# A helical minibinder against a PD1-like protein from Halarsenatibacteraceae

The site on this target, a predicted DNA-binding protein with a PD1-like DNA-binding motif from Halarsenatibacteraceae, poses the problem of gripping a β-sheet face. Its strands mix glycines and alanines, which offer little side chain to hold, with larger hydrophobic residues, histidines, threonines and glutamates. A binder has to cover this uneven surface while accommodating its polar groups.

Target sequence: MEYTQVERGRIYALRLEEGDELPETIEELAKMENISSALVLFLGGAEKGSQVVAGPESIEDSKIEPEVKKLPEISEAAGFGTIFPDEDDEPVLHLHAAFGHGEETITGCTRRGVPIWLTGEVIIMELLNHSASRQPDEESGFDLLNIH

Starting design, a 70-residue minibinder: GHHSGGHLSFMEQMDIFLKMAVKLIQKLPYEKKMDFFLQAFDAFLKNLGNPNFEEALEKDLEKIFEKLKN

Here is the predicted structure of the unmutated complex.
């Protein structure tokens, strides 16, 4: 385990609308406002066909192969995640969410794109005074959080 | 007897929480959804690592839901 203490910075509340998309719209705001790191909370509507990256269904060739599921129906979504800078100091949102329609729910990461249906609401809590970043990890194939 | 040796991982607890939360959020009026989610998130954090995580969290979320559904 590695850790560092952080301090809370600015807190943003924002409304997402038709035409907005996770993670892109939030990452664009973070870049515009110079938010390098944050805790992010999201709820809203997700369009049919949104891509949800689930955990691996199988492990082949010594690499983890994530499953991508497409939402079959417009769904209600709620999730949370983080922003940390990548190796190029660009803010990267990793947001995990549940997507519900009727009795069915799917969970996963929003990295592949989730267009907003109707509206979404986001709280961003900026994190300050740390040196954490996302760094490529060759063994897993993911960008892992690195604490200096 | 049964041997119960493992605690839920953080990712397992997060998935359980998000699935419970979205099912309740679907049943709330729009203007109550964020208030519920913020309180639910607080309950999630308070229950992390609890050996009875799922049961304890469910009780907390139902209390929050009942307060807000009207």
């Amino acid at each position: 385990m590695e850790y560092t203490q952080v301090e809370r910075g600015r807190i943003y509340a924002l409304r997402l609308e038709e035409g907005d998309e996770l993670p892109e719209t939030i990452e664009e705001l973070a870049k515009m406002e110079n938010i390098s790191s944050a805790l992010v909370l999201f709820l809203g509507g997700a369009e049919k066909g949104s891509q949800v990256v689930a955990g691996p269904e199988s492990i082949e060739d010594s690499k983890i192969e994530p499953e991508v599921k497409k939402l079959p129906e417009i769904s209600e979504a709620a999730g949370f995640g983080t922003i940390f800078p990548d190796e190029d100091d660009e803010p990267v949102l990793h947001l995990h969410a549940a997507f519900g329609h009727g009795e069915e729910t799917i969970t996963g990461c929003t990295r592949r794109g989730v267009p907003i249906w109707l509206t979404g609401e986001v709280i961003i809590m900026e994190l300050l005074n740390h040196s954490a970043s996302r760094q490529p990890d060759e063994e897993s194939g993911f960008d892992l959080l690195n604490i200096h | 007897g049964h041997h119960s040796g493992g605690h839920l991982s953080f990712m397992e607890q997060m998935d359980i929480f998000l699935k419970m939360a979205v099912k309740l959020i679907q049943k709330l009026p729009y203007e109550k959804k964020m208030d519920f989610f913020l309180q639910a998130f607080d309950a999630f954090l308070k229950n992390l690592g609890n050996p009875n995580f799922e049961e304890a969290l469910e009780k907390d979320l139902e209390k929050i839901f009942e307060k807000l559904k009207n």

The starting design laid two helices across the site. Each variant was made from, and compared with, the best design up to that point, called the working design. Binding was never measured, and all structures and outcomes here were computed predictions.

## 1. L18R

The L18R variant showed far poorer predicted binding. Leu18, on binder helix 1, had rested against the target's Gly79, Phe80, His96, Ala97 and Ala98. With arginine there, the binder could not be placed reliably. A charged group is costly to remove from water, and this mostly nonpolar patch probably offered nothing in return.

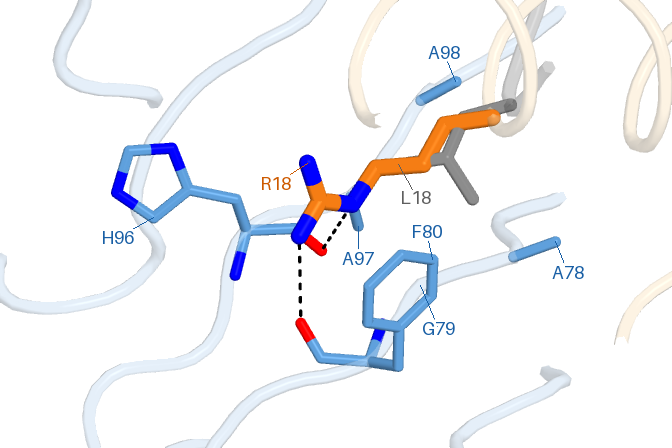
L18R near the target's Gly79, Phe80, His96 and Ala98, with the old side chain in gray, the new one in orange and target residues in blue. Here and below, any dashes link polar atoms that lie close in one sampled model; the discussion ignores those that don't recur across predictions.

## 2. Q26Y

After Q26Y, the binder showed a large loss in predicted affinity relative to the working design. Gln26, on helix 1, had lain against the target's Glu76 and Gly100. Tyrosine only grazed these and the loop residue Gly102. The rigid ring apparently could not settle where a flexible chain had fitted.

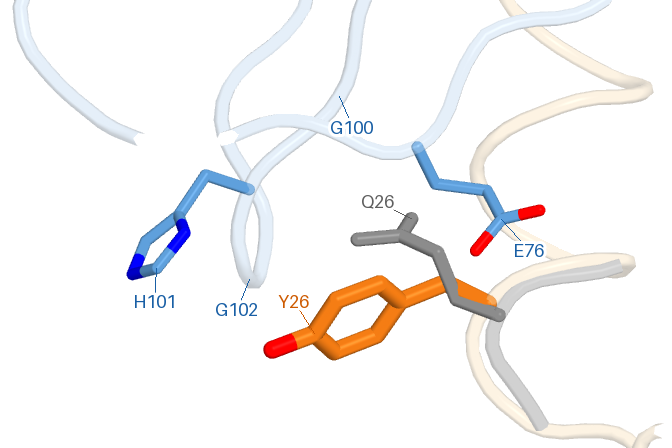
Q26Y beside the target's Glu76, Gly100 and Gly102.

## 3. I25F

When I25F was applied, modelled binding weakened sharply. Ile25, on helix 1, had touched the target's Glu76, and phenylalanine also reached Ala77 and Ala78. The binder's Gln26 gained a hydrogen bond to the backbone of target Gly100. However, binder Leu18, Val22 and Lys33 lost their contacts with target Gly79, Ala77 and Glu76, respectively, suggesting that the ring made room for itself at its neighbours' expense.

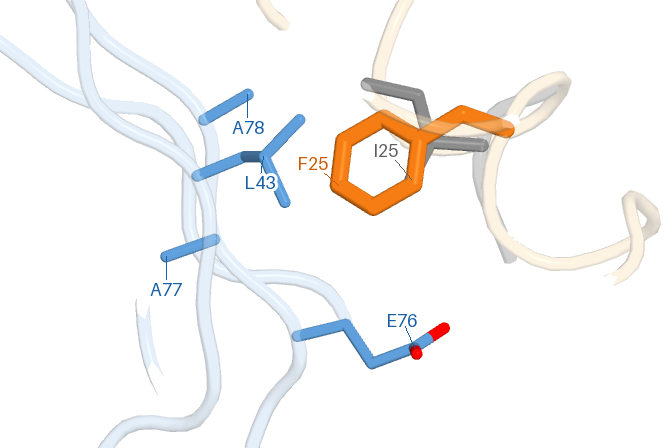
I25F with the target's Glu76, Ala77 and Ala78.

## 4. L18K

Following L18K, the target was predicted to be bound far worse than by the working design. As with arginine, no dependable complex emerged to replace the one in which binder Leu18 covered the patch around target Phe80 and Ala98. Lysine is slimmer than arginine, so the charge they share was the likelier cause.

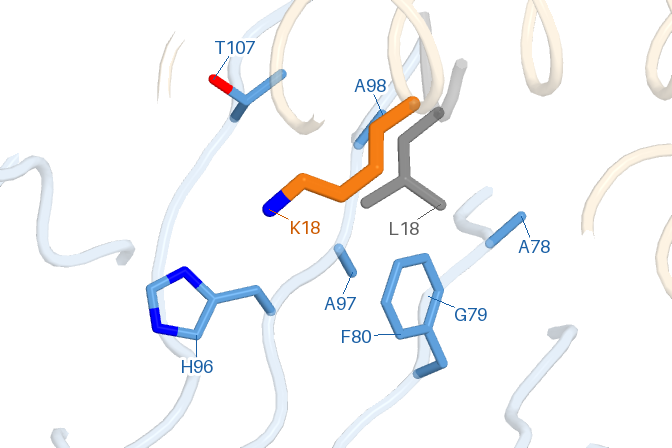
L18K near the target's Phe80, His96, Ala98 and Thr107.

## 5. Q26M

With Q26M, predicted binding improved. Methionine kept the glutamine's contacts with the target's Glu76 and Gly100 and added His101. Unbranched and flexible like glutamine but less polar, it could plausibly lie close along the strand in a way that tyrosine could not. This variant became the working design.

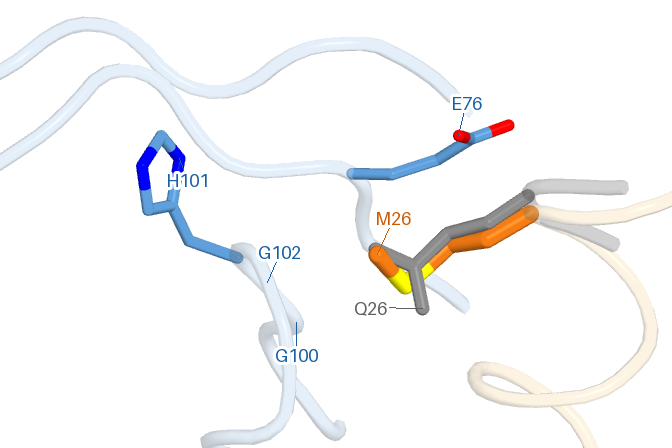
Q26M against the target's Glu76, Gly100 and His101.

## 6. L38I

The L38I variant showed essentially unchanged binding in the prediction. Leu38, on binder helix 2, only brushed the target's Leu41, and isoleucine did the same. Rearranging the branches of so peripheral a side chain seemed to matter little, and leucine was retained.

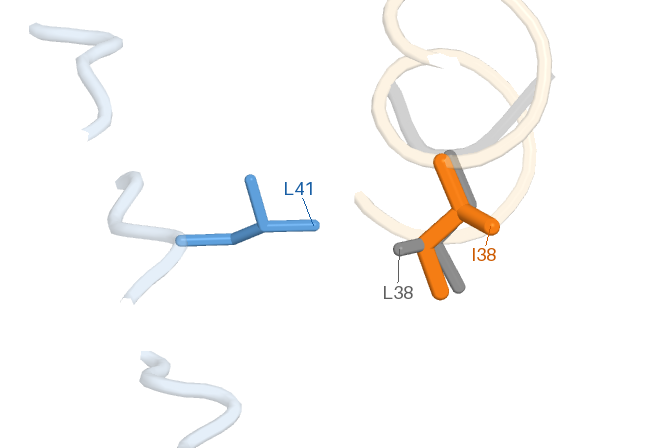
L38I near the target's Leu41.

## 7. F37M

After F37M, the binder's computed affinity fell below that of the working design. Phe37, on helix 2, had spanned the target's Leu41, Leu43, Ala78 and Gly79, and methionine no longer reached Leu41. Alanine and glycine leave low ground on a sheet, which a broad ring probably covered better than a narrow chain.

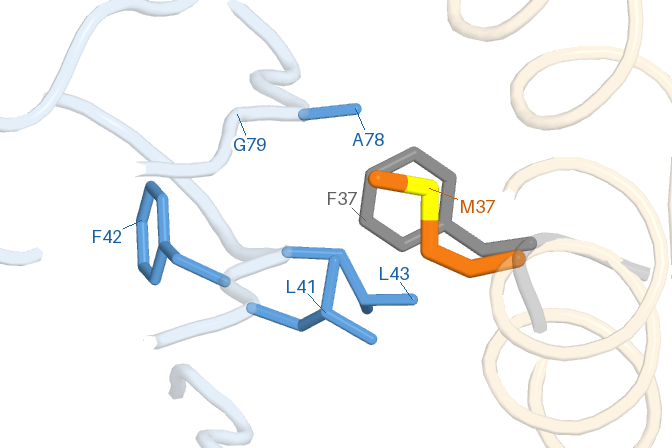
F37M over the target's Leu41, Leu43, Ala78 and Gly79.

## 8. Y30Q

When Y30Q was applied, modelled binding persisted at about the same strength. Tyr30, on helix 2, had leaned on the target's Thr119 and hydrogen-bonded to Glu121. Glutamine kept the hydrogen bond but lost Thr119, while binder Val22 picked up target Glu76. The ring thus appeared dispensable when another donor served Glu121, but the substitution was not carried forward.

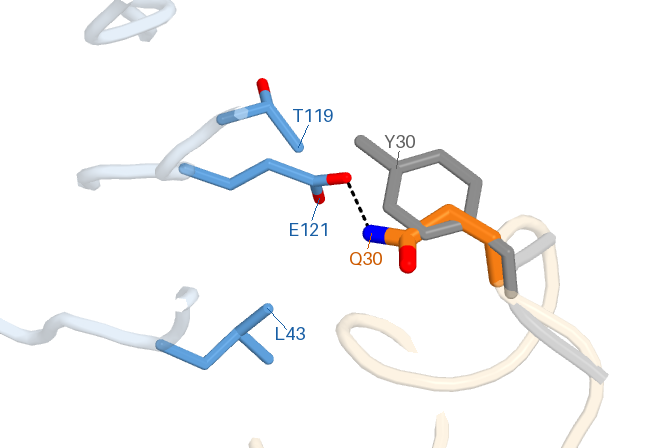
Y30Q beside the target's Thr119 and Glu121.

## 9. M14Q

Following M14Q, the target was expected to be bound better than by the working design. On helix 1, both methionine and glutamine lay against the target's Phe80 and His96, so the contacts did not explain the gain. An amide of similar length may have suited the polar histidine better. The working design now carried Q26M + M14Q.

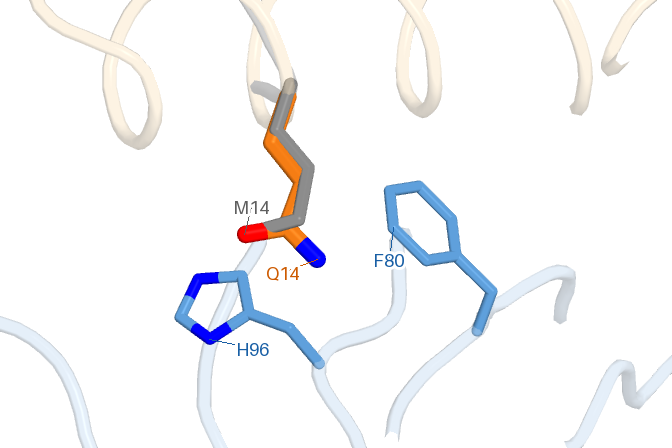
M14Q against the target's Phe80 and His96.

## 10. V22A

With V22A, predicted binding weakened greatly. Val22, on helix 1, had sat on the target's Ala77, Ala78 and Ala98, whereas alanine kept only a faint touch on Ala98. Binder Asp15 lost its hydrogen bond to target His96. The binder's Lys19 replaced Lys23 at target Thr105, and binder Ile25 moved from target Glu76 to Leu43. Alanine facing alanines probably left a gap beneath the helix.

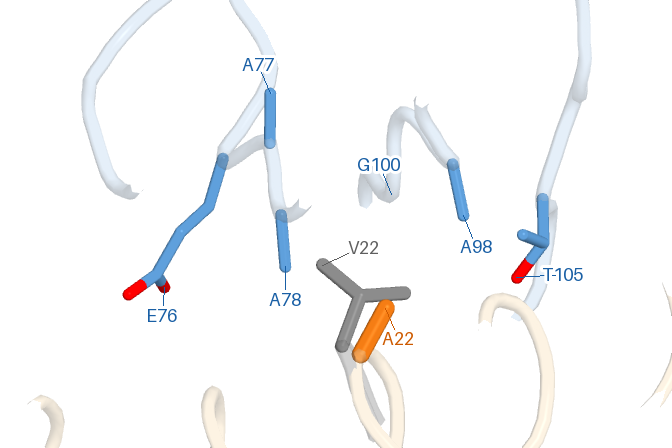
V22A facing the target's Ala77, Ala78 and Ala98.

## 11. V22W

The V22W variant showed poorer modelled binding. Tryptophan kept the target's Ala77 and Ala98, gave up Ala78, reached Gly100 and Thr105, and hydrogen-bonded to the backbone of Glu76. Meanwhile, binder Leu18, Lys23 and Ile25 lost target Ala98, Thr105 and Glu76, respectively. The indole seemed too bulky for the space, although it cost less than alanine had.

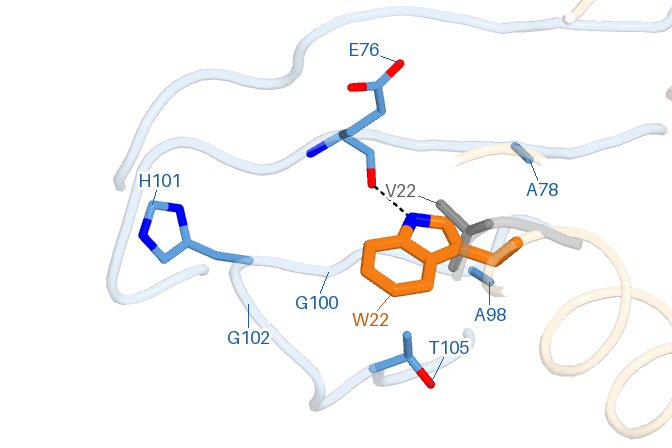
V22W among the target's Glu76, Ala98, Gly100 and Thr105.

## 12. F37M with Gln14 in place

After F37M was made in the newer working design, the binder again showed a loss in predicted affinity. Methionine held the target's Leu43 and Ala78 but this time missed Gly79 as well as Leu41. The agreement between backgrounds supported the inference that this patch needed the breadth of the ring.

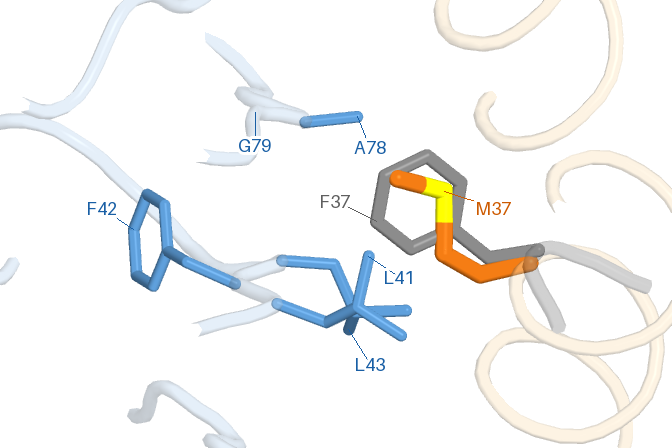
F37M in the Gln14 background, with the target's Leu41, Leu43, Ala78 and Gly79.

## 13. Q14Y

When Q14Y was applied, computed binding weakened markedly. Tyrosine still touched the target's Phe80 and His96 and added hydrogen bonds to their backbone. Binder Lys19 gained target Thr105 and Ile106, and binder Ile25 gained target Leu43. Yet the binder's Phe10 and Phe17 both came off target Phe80, and binder Leu18 left target Gly79. The ring probably disturbed hydrophobic packing worth more than the new bonds.

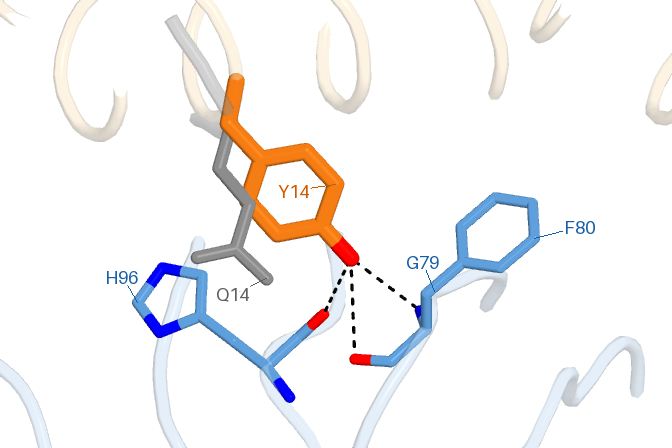
Q14Y with the target's Gly79, Phe80 and His96.

## 14. M11T

Following M11T, the target was predicted to be bound about as well as by the working design. Met11, on helix 1, had touched the target's His96, while the shorter threonine made no lasting contact. That touch apparently contributed little, perhaps because the binder's Gln14, Asp15 and Leu18 also engaged the histidine. Methionine stayed.

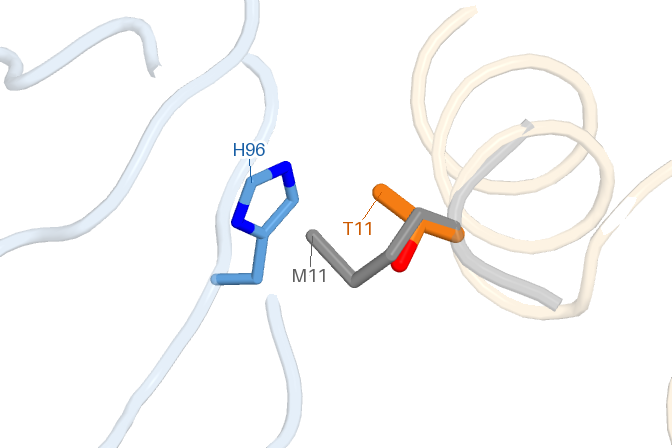
M11T near the target's His96.

## 15. D15N

With D15N, predicted binding held steady. Asp15, on helix 1, had hydrogen-bonded to the target's His96 and Thr107 and also nestled against the threonine. Asparagine lost that packing but preserved the hydrogen bonds, suggesting that the negative charge was not required. The working design kept aspartate.

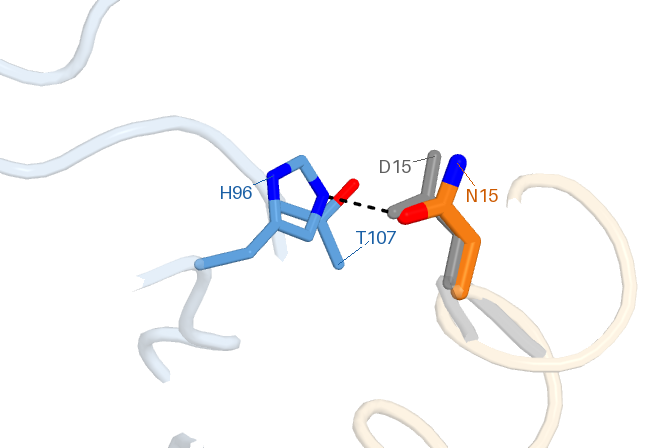
D15N with the target's His96 and Thr107.

## 16. M34L

The M34L variant showed about the same computed binding. Met34, on helix 2, had reached the target's Leu43, Glu121 and Ile123, whereas leucine met only Leu43. Hydrophobic cover for Leu43 may have been the useful part of this position. Leucine was not adopted.

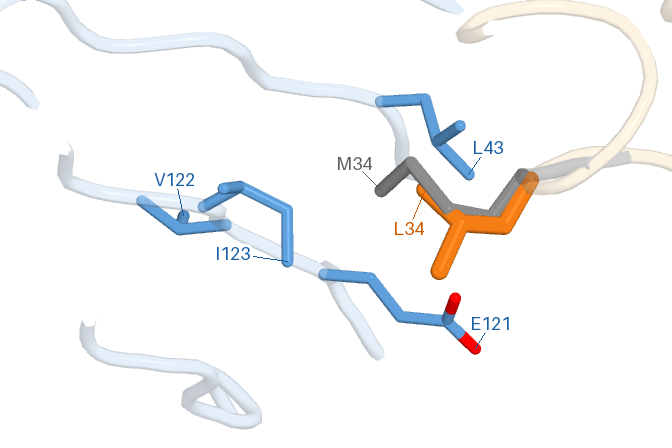
M34L by the target's Leu43, Glu121 and Ile123.

## 17. V22L

After V22L, the binder's expected affinity was on a par with the working design's. Leucine kept the target's Ala77 and Ala98 and traded Ala78 for Glu76 and Phe99. Binder Leu18 lost target Ala98, and binder Lys19, Lys23 and Ile25 changed partners as they had with V22A. Those shifts alone therefore could not explain the earlier loss, and a medium-sized aliphatic side chain seemed to be what mattered. Valine remained.

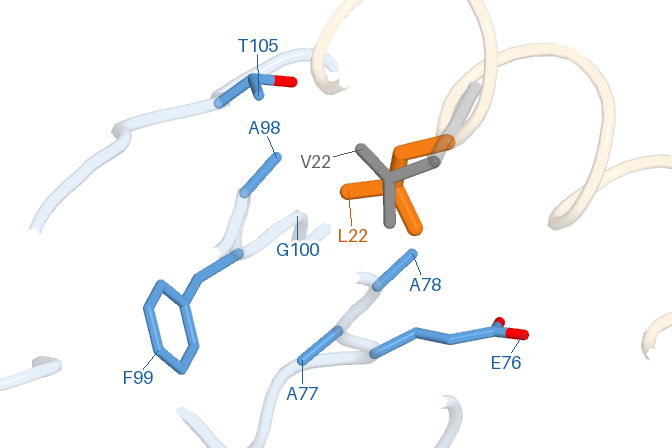
V22L among the target's Glu76, Ala77, Ala98 and Phe99.

## 18. Q14P

When Q14P was applied, modelled binding weakened. Proline kept the glutamine's contact with the target's Phe80 but not with His96. Binder Phe10 also lost target Phe80, and binder Ile25 lost target Glu76. Proline is short and lacks the backbone NH that a helix uses for hydrogen bonding, so it may also have distorted helix 1.

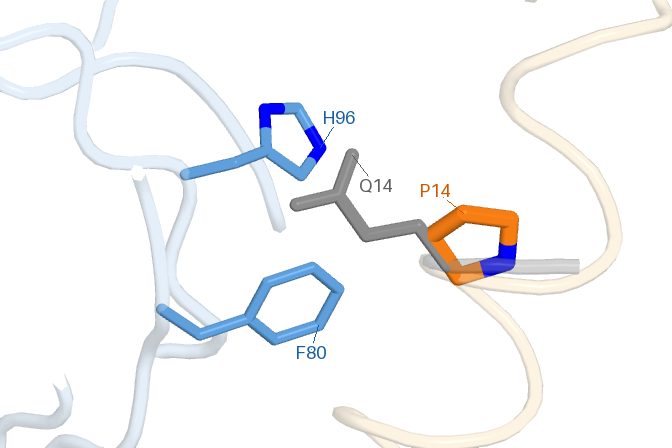
Q14P beside the target's Phe80 and His96.

## The final design

The best design overall carried Q26M + M14Q. It was predicted to bind far better than the starting design, and its interface was modelled with confidence.

Final sequence: GHHSGGHLSFMEQQDIFLKMAVKLIMKLPYEKKMDFFLQAFDAFLKNLGNPNFEEALEKDLEKIFEKLKN

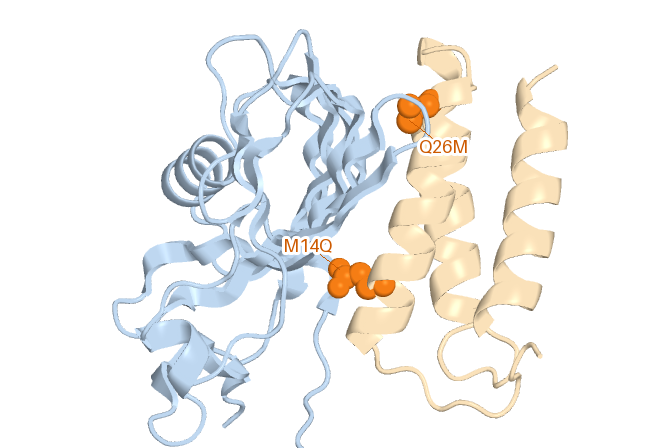
The whole final complex, with the target in pale blue, the binder in pale orange and the side chains that differ from the start as orange spheres.

## What the target wants from a binder

The predictions favored hydrophobic side chains sized to the low, glycine- and alanine-rich middle of the sheet. On the binder, that meant leucine at 18, valine or leucine at 22 and phenylalanine at 37. Binder Phe10, Phe17, Phe41 and Phe44 gathered around target Phe80, and binder Lys33 formed a salt bridge with target Glu76, although none of these binder residues was varied.

To either side of that core, the predictions favored flexible, unbranched side chains: glutamine at binder position 14, against target Phe80 and His96, and methionine at binder position 26, along target Glu76, Gly100 and His101. Binder positions 15 and 30 accepted amides that preserved their hydrogen bonds, and positions 11, 34 and 38 each tolerated the substitution tried.

The predictions disfavored positive charge at binder position 18, alanine or tryptophan at 22, methionine at 37, proline at 14, and the aromatic rings tried at 14, 25 and 26. Several bulky side chains gained contacts of their own while their neighbours lost others, so the computed outcomes favored a close fit of the whole helix over extra reach at a single position.